# Shaping a minibinder against a bS18 acetyltransferase

A binder at this site must satisfy greasy and charged groups at once. Exposed aromatic and aliphatic side chains offer surface to bury, but they lie among acids and bases, which are costly to cover without a polar partner. The target is the [ribosomal protein bS18]-alanine N-acetyltransferase from Myxococcales, and the binder is a helical protein of 84 residues.

Target sequence: MSEGVRRRATAADLAPITALDARCFGNPWSEEIYRQELERSLSRLMVLEADGRIVGLSCTWVVGDEAHLLRIATVPELRRRGLGRELLRAAIDDAIAAGCAIMLLEVAAANEPARALYEAFGFEELARRKGYYKRPPDDAVVMQRRLRARDMPA

Starting binder: QLSRRARKRLAIWLQRYFMDNGGFNPASREFEKEFDFIMANIDKVSNREFRKFLKLFLKMDREGDFDFSEEVLEQAESTLRELQ

Predicted structure:
């Protein structure tokens, strides 16, 4: 696979994004949810494009000094190629550049691979929300990472 | 009395919860519009406007085909009581 290009999503990406999400999650986000993210000023919906196709996505919100990672997904056939790590590193870098002091996320308690990935990137468990997910039922683990401080852009 | 940070985080959590568990239906449009308004105006949102947002969330559970968790519903209801 040639090196991917990370860019903001456009309306033309909504169908492939929705298809990717549905391959990755038991409770997928709808196309309408993604369309709304394109319109939200606080939202950063990014795609990773390789060889003319969408191979990954991430969605973050930047609200004041907090970044919230809402969604991260990569095509299943390219697992173990480091795409998830690439997307996560880029999302963290974006949050630092935006002047955020922390990044937060929520992940299913049973999702051991995702939790291990976040821990490797310095995220720590902050709290749990009982019964957050319903398909299948599971708790959410709330994780946070403090971001390296630097001067905020003027 | 909820701080601006607590209101921000609660609003974010309820919208995320809907996106991750509620899916799409017509009952959510008022809720989502109110979320966007609150995020754009977080420093000056009144108790009345934040109560409206919470009531819209609870309305989705009552009238929609959602099965919101007890914890999420309890958080929204307890916050309504505090905001009067």
């Amino acid at each position: 696979m040639s090196e991917g290009v990370r860019r903001r999503a456009t309306a033309a990406d909504l169908a492939p994004i929705t298809a990717l999400d549905a391959r990755c999650f038991g409770n997928p986000w709808s196309e309408e949810i993604y369309r709304q993210e394109l319109e939200r000023s606080l939202s950063r919906l990014m795609v990773l494009e390789a060889d003319g196709r969408i191979v990954g996505l991430s969605c973050t919100w930047v609200v004041g000094d907090e970044a919230h990672l809402l969604r991260i997904a990569t095509v299943p056939e390219l697992r173990r190629r480091g795409l998830g790590r690439e997307l996560l590193r880029a999302a963290i870098d974006d949050a630092i550049a935006a002047g955020c002091a922390i990044m937060l996320l929520e992940v299913a308690a049973a999702n051991e691979p995702a939790r291990a990935l976040y821990e490797a990137f310095g995220f720590e468990e902050l709290a749990r929300r009982k019964g957050y997910y319903k398909r299948p039922p599971d708790d959410a683990v709330v994780m946070q990472r403090r971001l390296r401080a630097r001067d905020m852009p003027a | 009395q909820l701080s601006r940070r607590a209101r921000k985080r609660l609003a974010i959590w309820l919208q995320r919860y809907f996106m991750d568990n509620g899916g799409f239906n017509p009952a959510s449009r008022e809720f989502e519009k109110e979320f966007d308004f609150i995020m754009a105006n977080i420093d000056k949102v009144s108790n009345r406007e934040f109560r409206k947002f919470l009531k819209l969330f609870l309305k989705m559970d009552r009238e929609g085909d959602f099965d919101f968790s007890e914890e999420v519903l309890e958080q929204a209801e307890s916050t309504l009581r505090e905001l009067q």

All structures and binding changes here are computational predictions, not experimental observations. The first helix of the binder makes most of the starting contacts, supported by the second. Target residues are labelled as such; all others, and all edits, belong to the binder.

## 1. R9I, Y17W, F35Y, M39L

Arg9 forms a salt bridge with target Glu66. Tyr17 rests on target Tyr132, Phe35 on target Arg40 and Trp61, and Met39 on target Leu42. This variant is flagged as probably binding more loosely than the starting design.

Trp17 adds contact with target Lys134, but Ile9 cannot pair with the acid and Tyr35 leaves target Arg40. These losses may outweigh the gain, although Lys8 takes up a bridge to target Glu66.

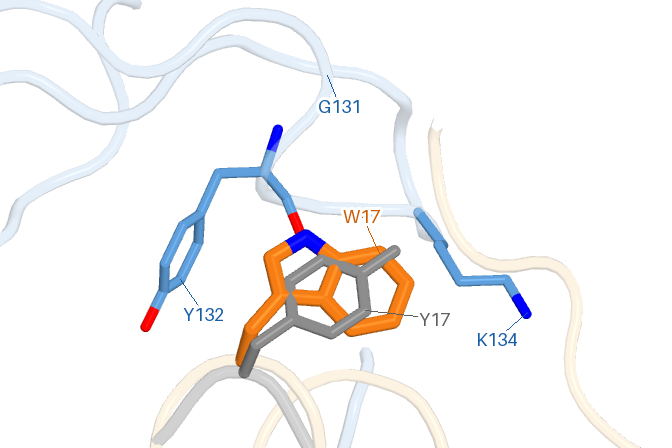
Y17W beside target Tyr132 and Lys134, with the old side chain gray, the new one orange and target residues blue. Dashes in these pictures mark polar contacts in a single prediction; the text counts only contacts that most of the models share.

## 2. N21S, D67K

Asn21 hydrogen-bonds to the target backbone at Tyr132 and Lys134, while Asp67 only grazes target Lys134. Should these edits be made, recognition is predicted to continue essentially unaltered.

Neither new residue holds a lasting contact, which suggests that the Asn21 bonds contribute little. The starting design stays in place.

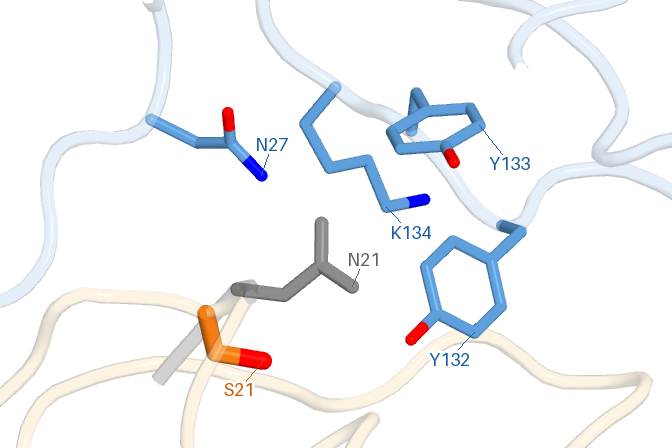
N21S near target Tyr132, Tyr133 and Lys134.

## 3. W13Q, Y17W, D20M, E71D

Trp13 and Glu71 lie against target Arg129, and Tyr17 against target Tyr132. Asp20 pairs with target Arg71 and hydrogen-bonds to target Asn27, Trp29 and Tyr132. Predicted affinity following these edits turns out lower.

Met20 touches target Tyr132 and Tyr133 but gives up the polar network, a plausible cause. The shorter Asp71 also pulls back from the target.

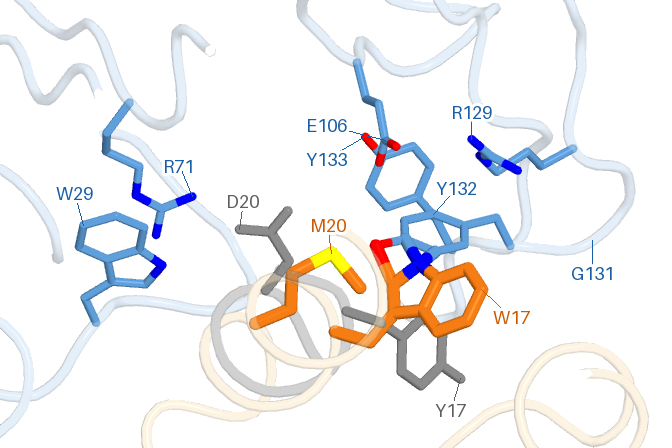
D20M and Y17W among target Trp29, Arg71, Tyr132 and Tyr133.

## 4. Q15W, D36V

Gln15 leans on target Trp61, and Asp36 forms a salt bridge with target Arg40. The prediction flags this pair as probably weakening binding.

Valine loses the bridge. Trp15 still meets target Trp61, but Met19 no longer does, so the larger ring may crowd an already occupied patch.

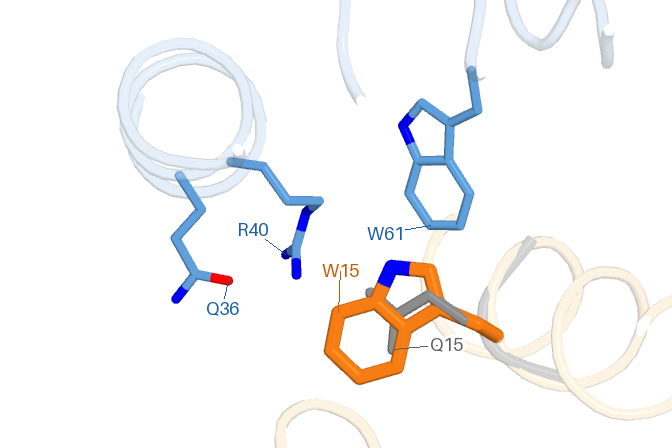
Q15W with target Gln36, Arg40 and Trp61.

## 5. K8M, E32S

Lys8 lies against target Val63 and hydrogen-bonds to its backbone; Glu32 pairs with target Arg40. Should both be replaced, recognition is expected to improve.

Met8 covers target Val63 and Glu66, Ser32 makes only glancing contact, and Trp13 now reaches target Tyr132. A flexible, uncharged chain may suit the valine better, though neither edit is tested alone. Both carry forward in the best design so far.

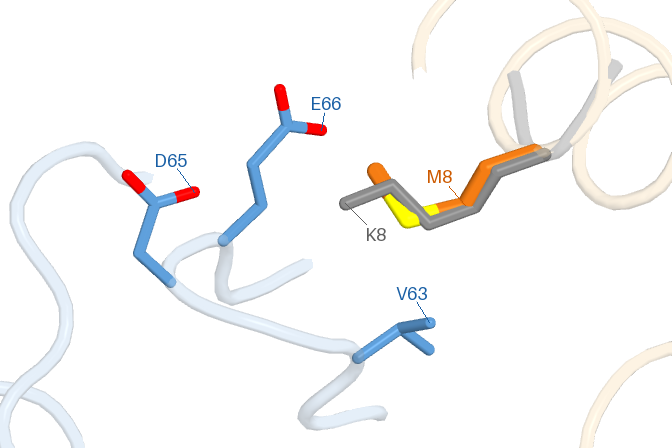
K8M beside target Val63, Asp65 and Glu66.

## 6. F24W, R29N, D36E, S69L

Phe24 rests on target Glu32, which Arg29 brushes. Asp36 pairs with target Arg40, and Ser69 skims target Gly131. Computed affinity after these edits comes out lower.

Trp24 extends to target Gln36, Leu69 settles against target Gly131, and Glu36 keeps the bridge. Glu71 loses its hold on target Lys130, but the contacts give no clear explanation.

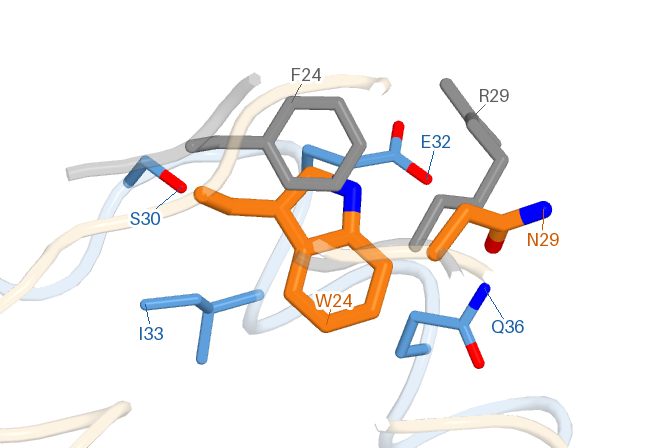
F24W and R29N near target Glu32, Ile33 and Gln36.

## 7. N21T, F24V, R29N, S32Y

Asn21 bonds to the target backbone at Tyr132 and Lys134, and Phe24 touches target Glu32. Arg29 and Ser32 make only marginal contact. This variant is flagged as probably indistinguishable in binding from the best design so far.

Positions 21, 24 and 29 disengage, while Tyr32 meets target Arg40 and Pro26 meets target Glu32, Ile33 and Gln36. These contacts seem interchangeable, and the edits are not kept.

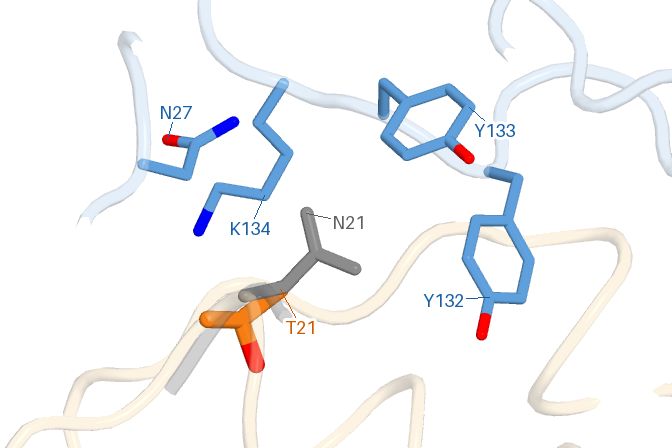
N21T near target Asn27, Tyr132 and Lys134.

## 8. R16K, S32R, F35H, E71D

Arg16 lies against target Leu70 and Glu106 and hydrogen-bonds to the target backbone at Leu69 and Glu106. Ser32 grazes target Gln36, Phe35 covers target Arg40 and Trp61, and Glu71 bonds to the backbone of target Lys130. With these edits, recognition is predicted to deteriorate.

Lys16 gains a salt bridge to target Glu106, and Arg32 bonds to target Gln36. Perhaps these cannot repay the backbone bonds lost at positions 16 and 71, or the departure of His35 from target Arg40.

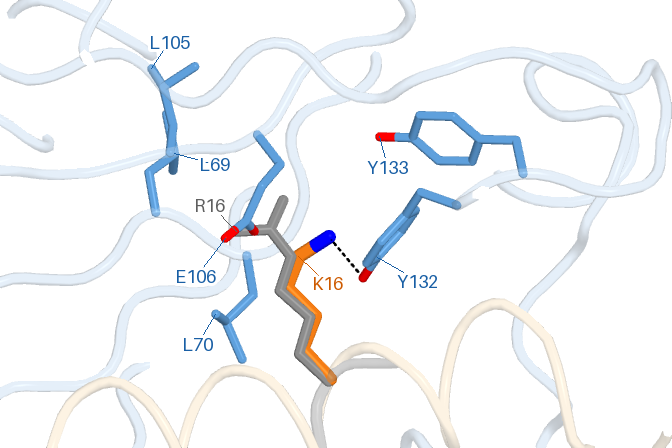
R16K among target Leu69, Leu70, Glu106 and Tyr132.

## 9. R16F, S32P

Arg16 donates hydrogen bonds to the target backbone, while Ser32, in the second helix, scarcely reaches the target. Modelled affinity following these edits turns out far lower.

Phe16 contacts target Trp29, Leu70 and Tyr132, but its ring cannot satisfy backbone carbonyls. Proline, lacking an amide hydrogen, may also disturb its helix.

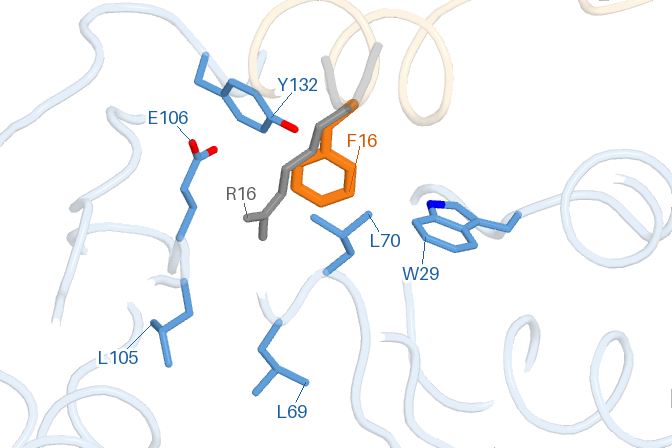
R16F among target Trp29, Leu70, Glu106 and Tyr132.

## 10. I12F, W13Y, Q15N, D36N

Ile12 nestles among target Trp61, Val63 and His68. Trp13 touches target Arg129 and Tyr132, Gln15 touches target Trp61, and Asp36 pairs with target Arg40. The set is flagged as probably looser-binding than the best design so far.

Every position keeps its partners, but Asn36 offers a neutral hydrogen bond in place of the salt bridge. That may matter, as may the bulk of Phe12.

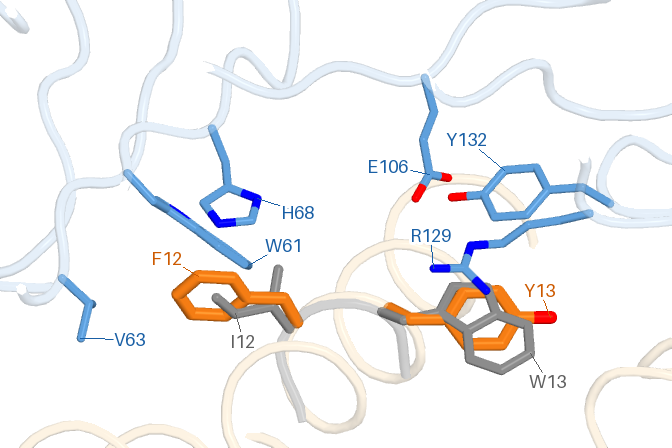
I12F and W13Y with target Trp61, Val63, His68, Arg129 and Tyr132.

## 11. Y17F, D20E

Tyr17 lies on target Tyr132, while Asp20 bonds to target Trp29, Arg71 and Tyr132. Should these edits be made, predicted recognition worsens.

Phe17 stays against the target tyrosine, and Glu20 retains the links to target Trp29 and Arg71. However, Arg16 loses its bonds to target Leu69 and Tyr132. The longer acid may nudge the helix, suggesting that reach matters alongside charge.

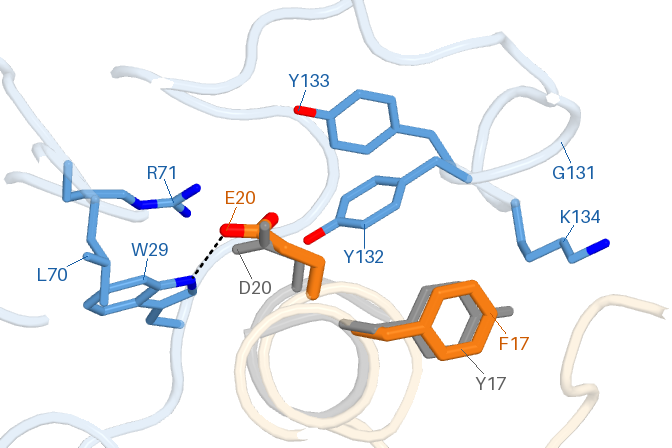
D20E and Y17F near target Trp29, Arg71 and Tyr132.

## 12. R16L, D20I, S32Q, D67W

Arg16 bonds to the target backbone, and Asp20 to target Trp29 and Arg71. Ser32 brushes target Gln36, and the Asp67 backbone bonds to target Lys134. Affinity after these edits is computed to be much lower.

The binder adopts a different pose, with Leu16 disengaged and Trp67 against target Glu125, Ala127 and Arg128. Stripping polar groups from both 16 and 20 plausibly removes what positions the first helix.

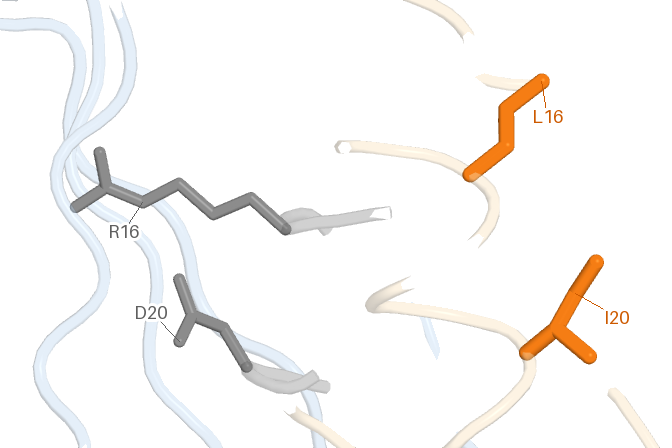
R16L and D20I, with the earlier binder laid onto the variant's pose and no target residue near enough to draw.

## 13. Y17E, M39S

Tyr17 rests on target Tyr132, and Met39 on target Leu42 and Val63. The prediction flags binding as probably about the same.

Glu17 still lies against the tyrosine, Ser39 keeps only faint contact, and Asp67 gains contact with target Lys134. Neither the ring at 17 nor the long chain at 39 appears essential. The edits are set aside.

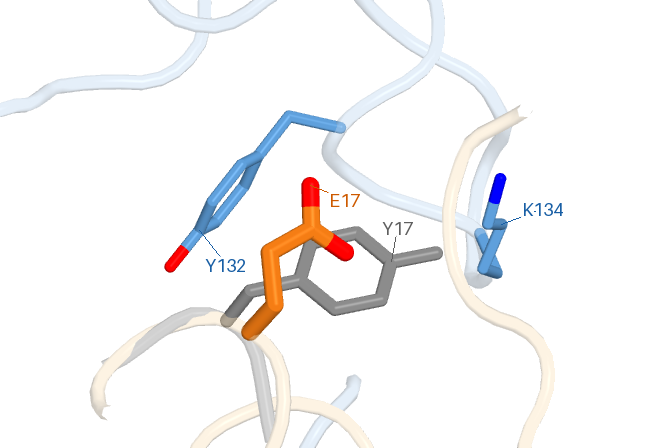
Y17E beside target Tyr132 and Lys134.

## 14. R5N, Y17K, F35Y, M39K

Arg5 forms salt bridges with target Asp65 and Glu66. Tyr17 touches target Tyr132, Phe35 target Arg40 and Trp61, and Met39 target Leu42 and Val63. Should all be changed, recognition is expected to deteriorate sharply.

No reliable bound arrangement emerges, so new contacts cannot be read. Removing the Arg5 charge and placing lysine on a greasy patch are both possible causes.

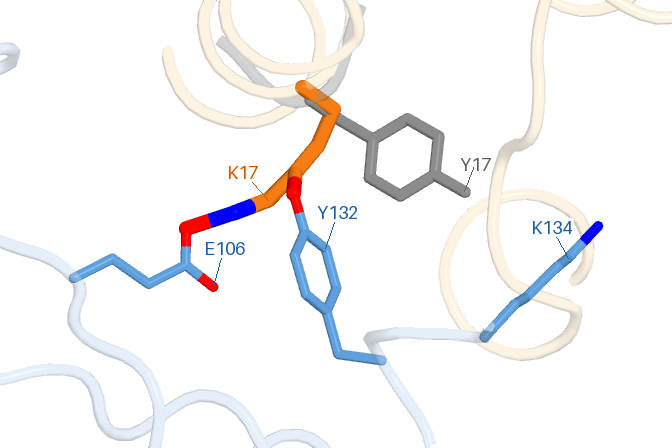
Y17K with target Glu106, Tyr132 and Lys134.

## 15. I12V, R16L, N21D, M39L

Ile12 fits against target Trp61, Val63 and His68. Arg16 and Asn21 bond to the target backbone, and Met39 covers target Leu42 and Val63. Predicted affinity following these edits turns out far lower.

Val12 falls short of target Val63, Asp21 disengages, and Leu39 adds target Trp61. Leu16 retains only its contact with target Leu70, again suggesting that this position needs a hydrogen-bonding side chain.

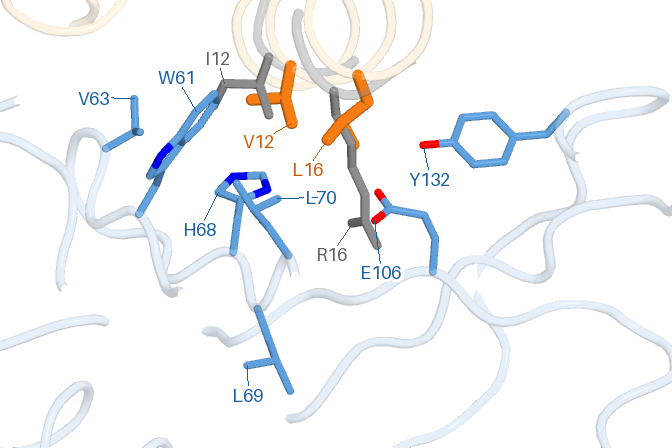
R16L and I12V among target Trp61, Val63, His68 and Leu70.

## 16. R9E, D36E, M39R, D67Y

Arg9 pairs with target Glu66, and Asp36 with target Arg40. Met39 lies on target Leu42 and Val63, and Asp67 bonds to target Lys134. This variant is flagged as probably binding far more loosely.

Its placement on the target is too uncertain to interpret. Glu9 would face an acid, and Arg39 would bring charge to a hydrophobic patch near target Arg40; either could be responsible.

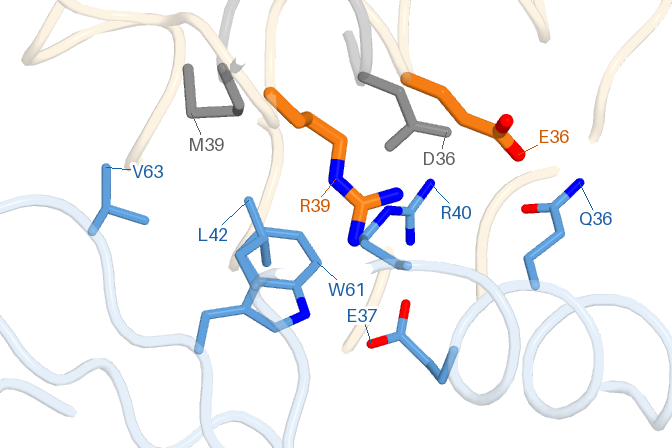
M39R and D36E near target Arg40, Leu42 and Val63, with the variant laid onto the earlier design's pose.

## 17. W13R, R16H, Y17R, S32M

Trp13 touches target Arg129 and Tyr132, Arg16 bonds to the target backbone at Leu69 and Glu106, Tyr17 rests on target Tyr132, and Ser32 grazes target Gln36. With these edits, recognition is predicted to improve.

Arg13 pairs with target Glu106, despite the nearby positive charge of target Arg129. His16 bonds to the backbone of target Leu70. Arg17 hydrogen-bonds to target Tyr132 and lies against it and target Tyr133, although Asp20 and Asn21 let go of that first tyrosine. Met32 meets target Gln36.

The edits may cooperate, with histidine satisfying the backbone while Arg13 serves the acid, but none can be credited alone. All carry forward.

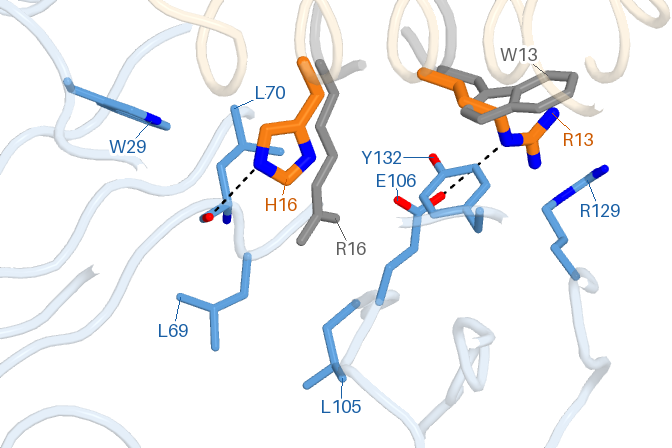
R16H and W13R among target Leu70, Glu106, Arg129 and Tyr132.

## The resulting design

The best design overall carries K8M, W13R, R16H, Y17R and S32M. It is predicted to bind more tightly than the starting design, with a confidently modelled interface.

Final binder: QLSRRARMRLAIRLQHRFMDNGGFNPASREFMKEFDFIMANIDKVSNREFRKFLKLFLKMDREGDFDFSEEVLEQAESTLRELQ

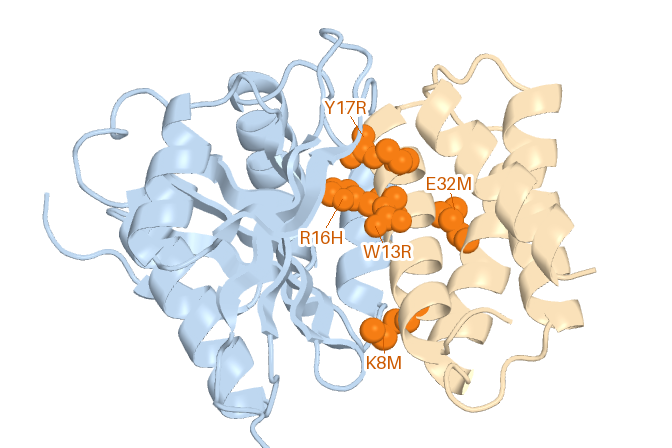
The whole final complex, with the target pale blue, the binder pale orange and the side chains that differ from the start as orange spheres.

## What this target wants

The predictions favor a first helix that combines polar anchors with hydrophobic cover, though grouped edits make each preference an inference. Position 16 suits histidine or arginine, which can bond to the target backbone around Leu69 and Leu70. Position 20 suits aspartate, facing target Trp29 and Arg71. Met8, Ile12 and Met19 cover the target surface running from Val63 over Trp61 to Trp29, with Phe35 alongside.

Favored charges complement the target: Arg5 and Arg9 at its Asp65–Glu66 patch, Arg13 at its Glu106, and Asp36 at its Arg40. Arg17 fits against the target's loop tyrosines, while positions 21 and 32 look more permissive.

The predictions argue against hydrophobic replacements at 16 or 20, longer acids at 20 or 36, loss of positive charge at 5 or 9, and a basic residue at 39. Extra contact alone does not reliably raise predicted affinity, especially when it costs a well-placed polar partner.